The target is a bacterial endonuclease.

Target sequence: MENNFQRVGAKSNTHVGNEFEEAAQLYFAETGINLQRNFIAPVGYVRKKPHRFDLGSDDPAILVECKSFTWTPSGIPSAKLRNMNEVMLLFSVCPQHYRRILFVLKHMRKDVSLASYYVRTQGHLIGPNIEVWEFDLDVKHGAQIL

Starting binder sequence: FNPLDVVFDEDEFDVLWPIYQRLRARAAAQPGYSSDSSDAIYEAAFEEFAEQRRRNGLPVRFAR

Predicted complex (target, then binder):
Amino acid sequence: MENNFQRVGAKSNTHVGNEFEEAAQLYFAETGINLQRNFIAPVGYVRKKPHRFDLGSDDPAILVECKSFTWTPSGIPSAKLRNMNEVMLLFSVCPQHYRRILFVLKHMRKDVSLASYYVRTQGHLIGPNIEVWEFDLDVKHGAQIL
Amino acid sequence: FNPLDVVFDEDEFDVLWPIYQRLRARAAAQPGYSSDSSDAIYEAAFEEFAEQRRRNGLPVRFAR
Repeated sequence: MENNFQRVGAKSNTHVGNEFEEAAQLYFAETGINLQRNFIAPVGYVRKKPHRFDLGSDDPAILVECKSFTWTPSGIPSAKLRNMNEVMLLFSVCPQHYRRILFVLKHMRKDVSLASYYVRTQGHLIGPNIEVWEFDLDVKHGAQIL
Repeated sequence: FNPLDVVFDEDEFDVLWPIYQRLRARAAAQPGYSSDSSDAIYEAAFEEFAEQRRRNGLPVRFAR
């Protein structure tokens, strides 16, 4: 799957994200973990709001946020890094008994994957026991990098 | 109005969330359950929560 971001309509952006979520769901299913799409779990310190996690399950307790981001040709994708920081905040304020996984498309720029760049530069914002995975769509292989 | 966009006080959420969990468990036990119905299940839970609030003479803070 390639995120070309061709403008046909809002459905095209949703279609690309849905394809990566389906690939992630299938990957976890092949490891024996059946995740539901659009899994609602609460977030917040005191006041609560429901949040739609991309994939999740109560048994086993897992929440997954999928990001099919790619490097931009011009350099550092700061908006995409900030988006992943928002995920880390949500993971810090959801129920902590959930295994919490940021699942990122493997996309390389000059021998550095976007996910590894995120961990290297924003790792001070990643809470304890949160996992970062990258997924290579070409070979259908996931690897935990944090 | 979308109840998924509402921030609830803790006491309200403590009533709403068990309703949602019950409705989700019931739906998951049915043939043909799809994750695409999560929003609808949550909306149904909110409607049940709002009905309980109204019957008890309590406000529902979803209005804005």

All structures and outcomes here come from computation, so every verdict on affinity is a prediction rather than a measurement.

## Design 1

Is Val7→Glu/Phe13→Tyr expected to increase the starting binder's affinity for the target? No; essentially no change is expected. The binder's loop residue Val7 rests against target Arg47 and Lys49. Glutamate stays against Lys49 and forms a salt bridge with Arg47, while Tyr13, in helix 1, keeps phenylalanine's contacts with target Pro42 and Lys48. The new charge pair may be offset elsewhere: binder Arg61 comes close to the like-charged Arg47, and binder Ser35 loses its hydrogen bond to the target backbone at Arg37. The starting binder remains the baseline.

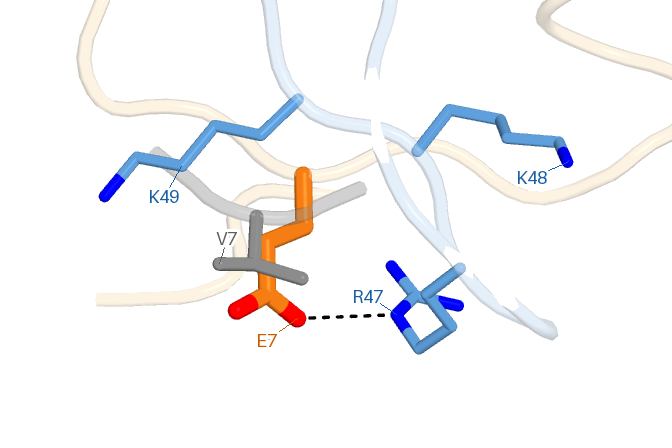
Val7→Glu beside target Arg47, Lys48 and Lys49, with the old side chain gray, the new one orange and target residues blue. The close-ups each come from a single predicted structure, whose polar contacts are dashed; the text follows the consensus of the predictions, so the two can differ.

## Design 2

Is the predicted effect of Leu4→Met/Asp39→Glu on affinity positive, negative, or null? Positive. In the binder's opening loop, Met4 keeps leucine's hydrophobic contacts with target Ile40 and Pro50 but lets go of Arg52. In helix 2, Glu39 preserves aspartate's salt bridge to that arginine, perhaps reaching it more comfortably with its extra carbon. Binder Asp36 gains a hydrogen bond to target Asn38, while binder Arg24 loses one to the backbone of target Ile40. Neither edit can be credited alone, and both enter the baseline.

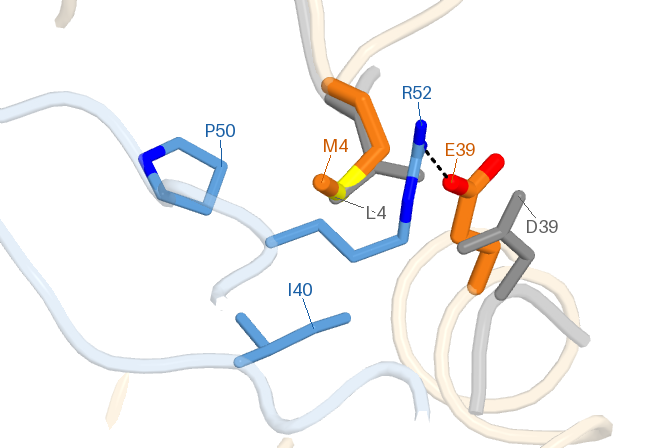
Leu4→Met/Asp39→Glu with target Ile40, Pro50 and Arg52.

## Design 3

What does Val7→Arg/Asp9→Ile do to predicted target engagement? Probably much weaker engagement, with no reliable binding pose found. In the baseline, binder Val7 lies against target Arg47 and Lys49, and binder Asp9 forms a salt bridge with Arg47. The edits remove that negative partner and bring a positive charge to an already positive patch, so electrostatic mismatch is a plausible cause. The baseline stays.

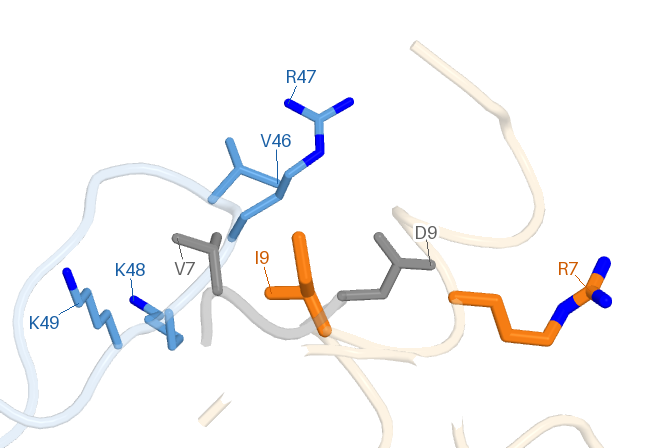
Val7→Arg/Asp9→Ile, laid onto the baseline pose, near target Val46, Arg47, Lys48 and Lys49.

## Design 4

Should Glu10→Pro/Tyr20→Val raise the modelled affinity? No; it is expected to stay about level. Both edits lie in binder helix 1. Glu10 only grazes target residues 46 to 48, whereas proline settles against Val46. The short Val20 gives up tyrosine's contact with target Ile40. Meanwhile, binder Met4 picks up target His51 and Arg52, and binder Ser35 and Asp36 lose their hydrogen bonds to the target. Gains and losses may cancel, and neither edit is kept.

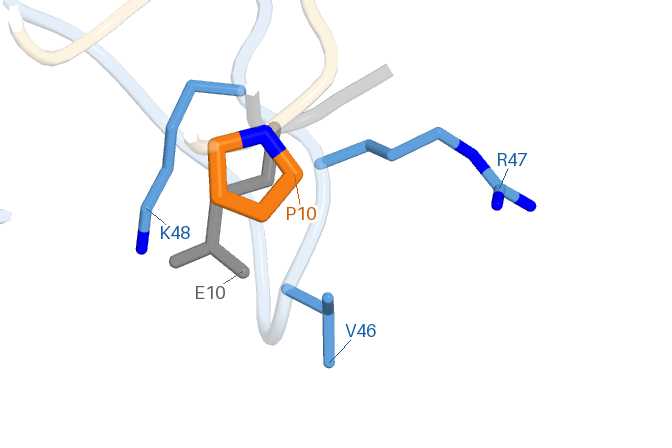
Glu10→Pro beside target Val46, Arg47 and Lys48.

## Design 5

Does Val6→Leu/Trp17→Arg have a positive, negative, or null effect on predicted affinity? Strongly negative, and the binder can no longer be placed with confidence. Its loop residue Val6 makes only glancing contact with the target, but Trp17 in helix 1 covers target Ile40, Ala41 and Pro42. A broad aromatic ring suits this nonpolar strip, and a charged, flexible arginine is a poor substitute. That makes position 17 the likelier cause, although it is not tested alone. The baseline is unchanged.

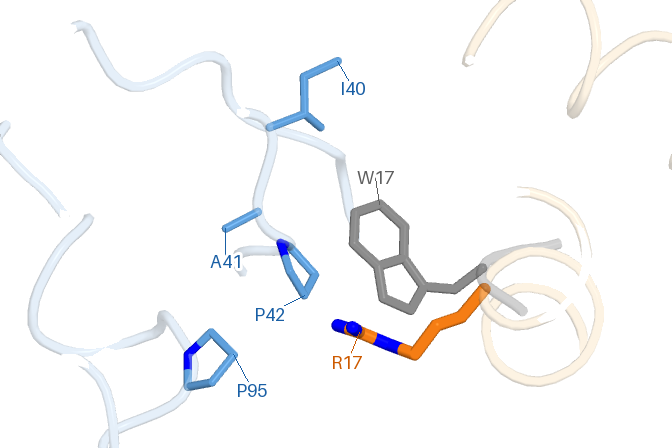
Trp17→Arg, laid onto the baseline pose, with target Ile40, Ala41, Pro42 and Pro95.

## Design 6

What consequence is predicted for target engagement with Val6→Gln/Glu39→Asp? Probably weaker engagement. Binder Gln6 skims target Lys48, Lys49 and Pro50 just as valine does, and binder Asp39 still pairs with target Arg52. The hydrogen bonds shift: binder Ser35 and Asp36 lose theirs to the target, while binder Arg24 and Tyr33 gain bonds. Together with design 2, this suggests that the longer acid suits position 39, but glutamine could also be responsible. The baseline keeps Val6 and Glu39.

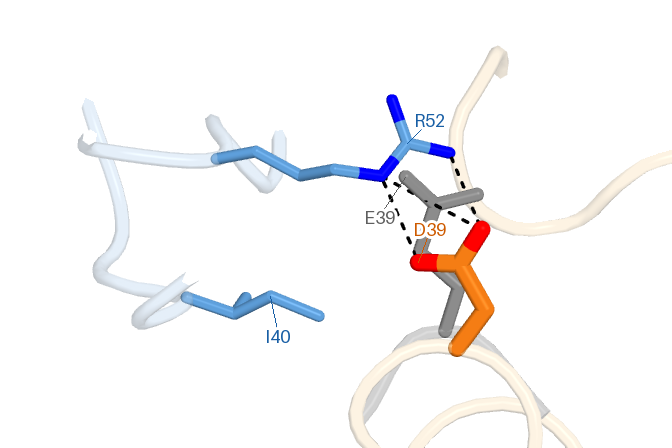
Glu39→Asp with target Ile40 and Arg52.

## Design 7

Is Ser38→Leu/Gln52→Arg expected to strengthen binding? No; little change is expected. In helix 2, binder Ser38 hydrogen-bonds to the backbone of target Asn38 and touches Ile40. Leucine has no side-chain group for that bond and leans on target Phe39 instead, apparently an even exchange of polar for hydrophobic contact. Binder position 52 makes no lasting contact as either glutamine or arginine. Neither edit is carried forward.

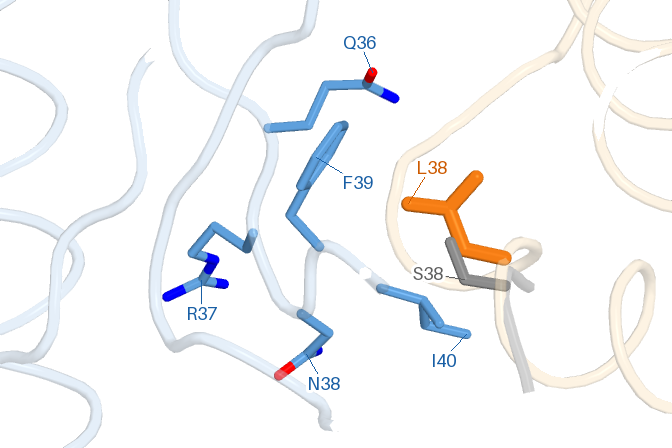
Ser38→Leu beside target Gln36, Arg37, Asn38, Phe39 and Ile40.

## Design 8

Is the computed effect of Met4→His/Phe8→Leu on affinity positive, negative, or null? Negative. Binder Met4 nestles against target Ile40 and Pro50, which the more polar, less flexible histidine only brushes. Binder Leu8 retains the main-chain hydrogen bond with target Lys48, as that bond does not use the side chain. Looser hydrophobic contact at position 4 is a reasonable explanation, though losing the ring at position 8 may contribute. The baseline stands.

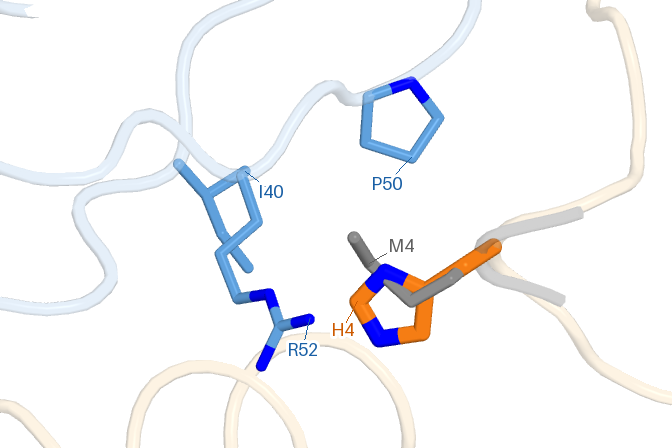
Met4→His with target Ile40, Pro50 and Arg52.

## Design 9

How is Ser38→Asn/Tyr42→Phe predicted to affect target engagement? Probably stronger engagement. The binder's new Asn38 keeps serine's hydrogen bond to the backbone of target Asn38 and its contact with Ile40, and adds a hydrogen bond to target Gln36. An amide can both donate and accept, which suits this polar loop. Further along helix 2, Phe42 meets target Pro50 as tyrosine does, and binder Phe8 now touches that proline too. The added bond may explain the gain, but the edits are not separated. Both join the baseline.

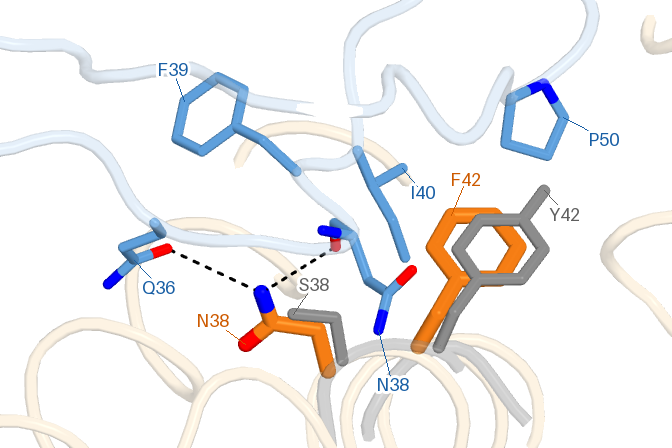
Ser38→Asn/Tyr42→Phe with target Gln36, Asn38, Phe39, Ile40 and Pro50.

## Design 10

Is higher affinity expected from Phe13→Leu/Arg61→Lys? No; a decrease is expected. Binder Leu13 touches the same target residues as phenylalanine, Pro42 and Lys48, and binder loop position 61 has no persistent contact before or after. The contacts therefore do not explain the drop. Since tyrosine is tolerated at position 13 in design 1, a flat ring may fit there better than a branched chain. The baseline is retained.

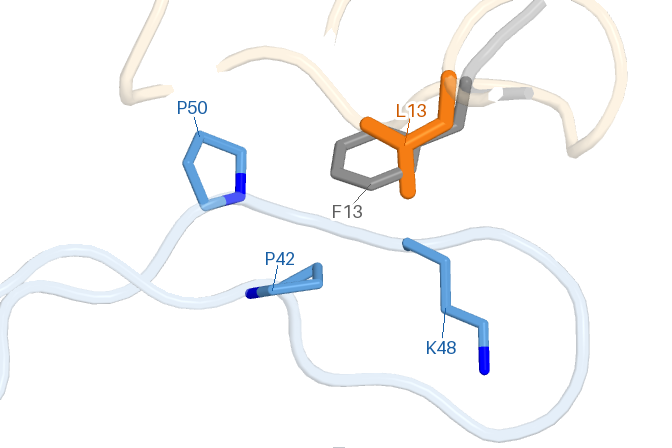
Phe13→Leu beside target Pro42, Lys48 and Pro50.

## Design 11

Is Ser35→Trp/Asn38→Trp predicted to be positive, negative, or null for affinity? Strongly negative. Binder Trp35 still touches target Gln36 but lacks serine's hydrogen bond to the Arg37 backbone. Binder Trp38 lies against target Gln36 and Ile40 without asparagine's hydrogen bonds, and binder Asp36 loses its bond to target Asn38. The bulky rings seem to displace a polar network that smaller side chains can make. Both edits are dropped.

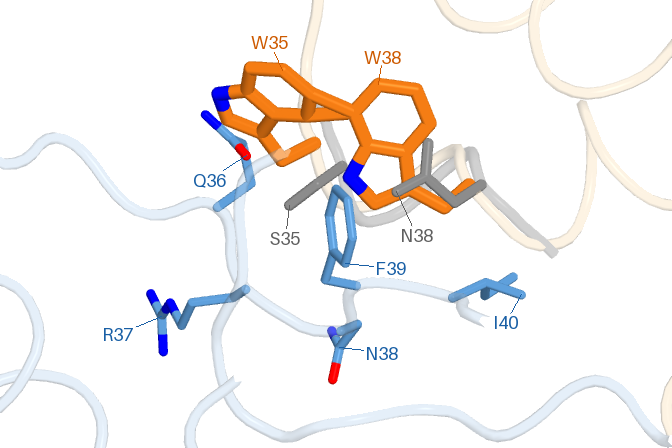
Ser35→Trp/Asn38→Trp along target Gln36, Arg37, Asn38, Phe39 and Ile40.

## Design 12

What is the likely consequence of Phe13→Arg/Trp17→Arg for target engagement? Far weaker engagement is predicted, and no trustworthy pose emerges. In the baseline, these binder rings cover target Ile40, Ala41, Pro42 and Lys48. Arginines put charge over nonpolar surface and, at position 13, next to a lysine. The result echoes design 5, strengthening the suspicion that Trp17 is an anchor. The baseline keeps both rings.

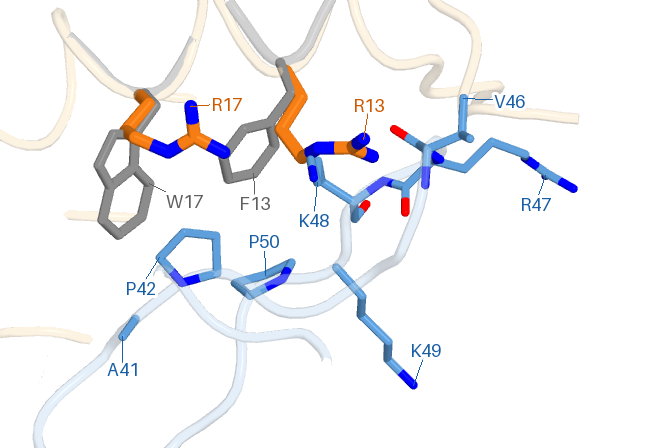
Phe13→Arg/Trp17→Arg, laid onto the baseline pose, near target Ala41, Pro42 and residues 46 to 50.

## Design 13

Is Pro3→Glu/Ser35→Gln expected to improve affinity? No; a large decrease is expected. Binder position 3 only skims target Pro50 with either residue. Binder Gln35, however, loses serine's contact with target Gln36 and its bond to the Arg37 backbone, and binder Asp36 again lets go of target Asn38. As in design 11, a larger side chain may not fit at position 35. The lost bonds alone are an incomplete explanation, since design 4 sheds them at no net cost, and removing proline could also loosen the binder's loop. The baseline holds.

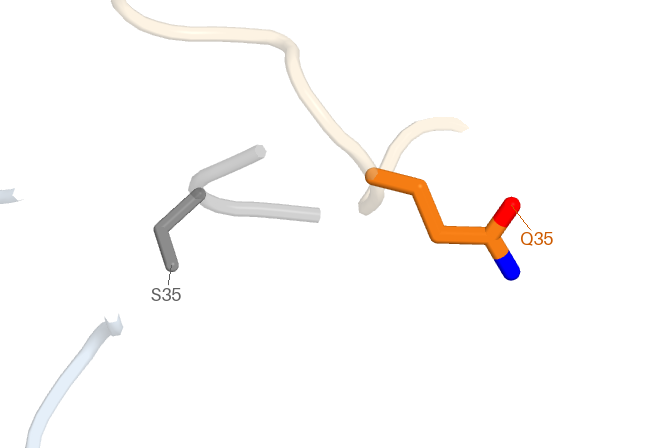
Ser35→Gln, with the earlier binder laid onto the new pose and no target residue close enough to be drawn.

## Design 14

Is the modelled effect of Phe8→Gln/Asn38→Tyr on affinity positive, negative, or null? Strongly negative. Binder Gln8 keeps the main-chain bond with target Lys48 but loses phenylalanine's contact with Pro50. Binder Tyr38 rests on target Asn38, Ile40 and Arg52, giving up asparagine's hydrogen bonds. Leucine is tolerated there in design 7, so the trouble may be aromatic bulk at position 38, the missing ring at position 8, or both. Neither edit is adopted.

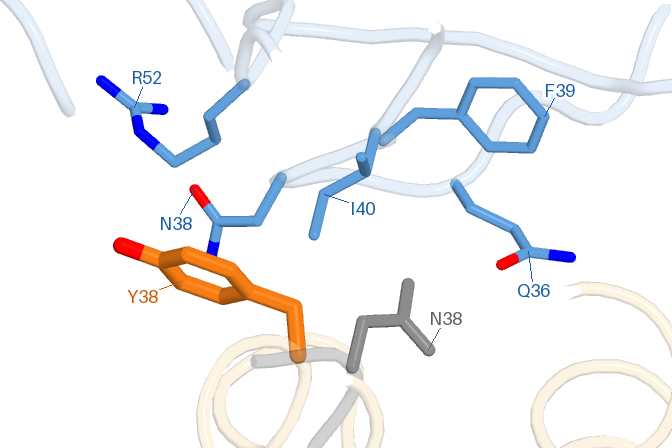
Asn38→Tyr with target Gln36, Asn38, Phe39, Ile40 and Arg52.

## Design 15

What does the prediction give for target engagement with Val7→Ala/Phe8→Trp? Probably no change in engagement. Binder Ala7 loses valine's contact with target Lys49, but stays against Arg47 and hydrogen-bonds to it through the binder's backbone. Binder Trp8 keeps the main-chain bond with target Lys48 while leaving Pro50. This loop appears to tolerate some changes in size when its backbone bonding survives. The baseline stays as it is.

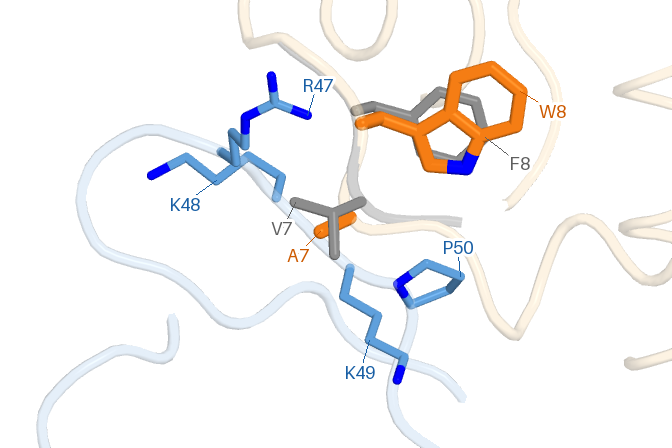
Val7→Ala/Phe8→Trp beside target Arg47, Lys48, Lys49 and Pro50.

## Design 16

Is Arg24→Lys/Ala28→Glu expected to increase affinity? Yes, an increase is expected. Binder Arg24 forms a salt bridge with target Asp58, which lysine exchanges for a hydrogen bond to target Gln36. One turn along helix 1, Ala28 has no stable target contact, whereas glutamate also bonds to Gln36. A glutamine amide can accept from lysine and donate to glutamate, so the pair may work together, though their separate shares are unknown. Both edits enter the baseline.

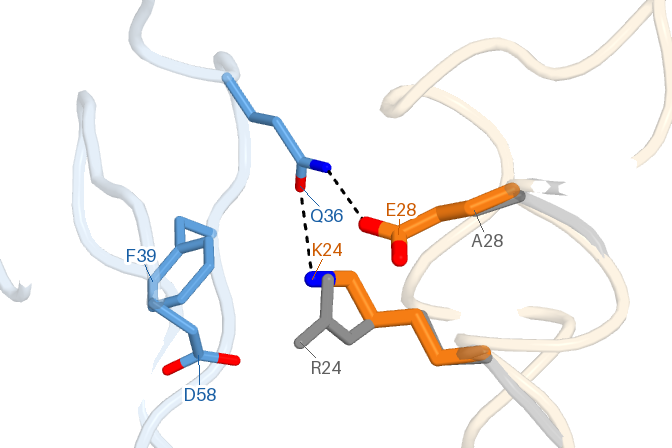
Arg24→Lys/Ala28→Glu with target Gln36, Phe39 and Asp58.

## What the predictions favor

Design 16 is the best overall, with a confidently modelled interface and much stronger predicted binding than the starting binder. It carries Leu4→Met/Arg24→Lys/Ala28→Glu/Ser38→Asn/Asp39→Glu/Tyr42→Phe.

Final binder sequence: FNPMDVVFDEDEFDVLWPIYQRLKARAEAQPGYSSDSNEAIFEAAFEEFAEQRRRNGLPVRFAR

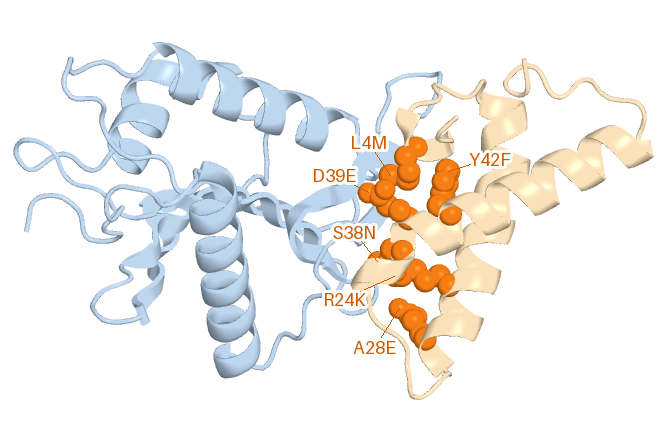
The whole final complex, with the target pale blue, the binder pale orange and side chains that differ from the start as orange spheres.

The predictions favor hydrophobic cover for the target's Ile40, Ala41, Pro42 and Pro50. On the binder, that means tryptophan at 17, aromatic rings at 8, 13 and 42, and a flexible nonpolar chain such as methionine at 4.

The target's loop from Gln36 to Asn38 favors hydrogen-bonding partners. Binder Lys24, Glu28, Tyr33 and Asn38 converge on Gln36, while the small Ser35 bonds to the backbone of target Arg37 and binder Asp36 to target Asn38. Target Arg52 is matched by an acid at binder position 39, possibly best as glutamate, and target Lys48 by the binder's main chain at position 8.

Because the edits come in pairs, these preferences remain inferences. The predictions argue against arginine in place of the rings at binder positions 13 and 17, a more positive binder loop facing target Arg47 to Lys49, larger side chains at binder position 35, and bulky aromatics at binder position 38.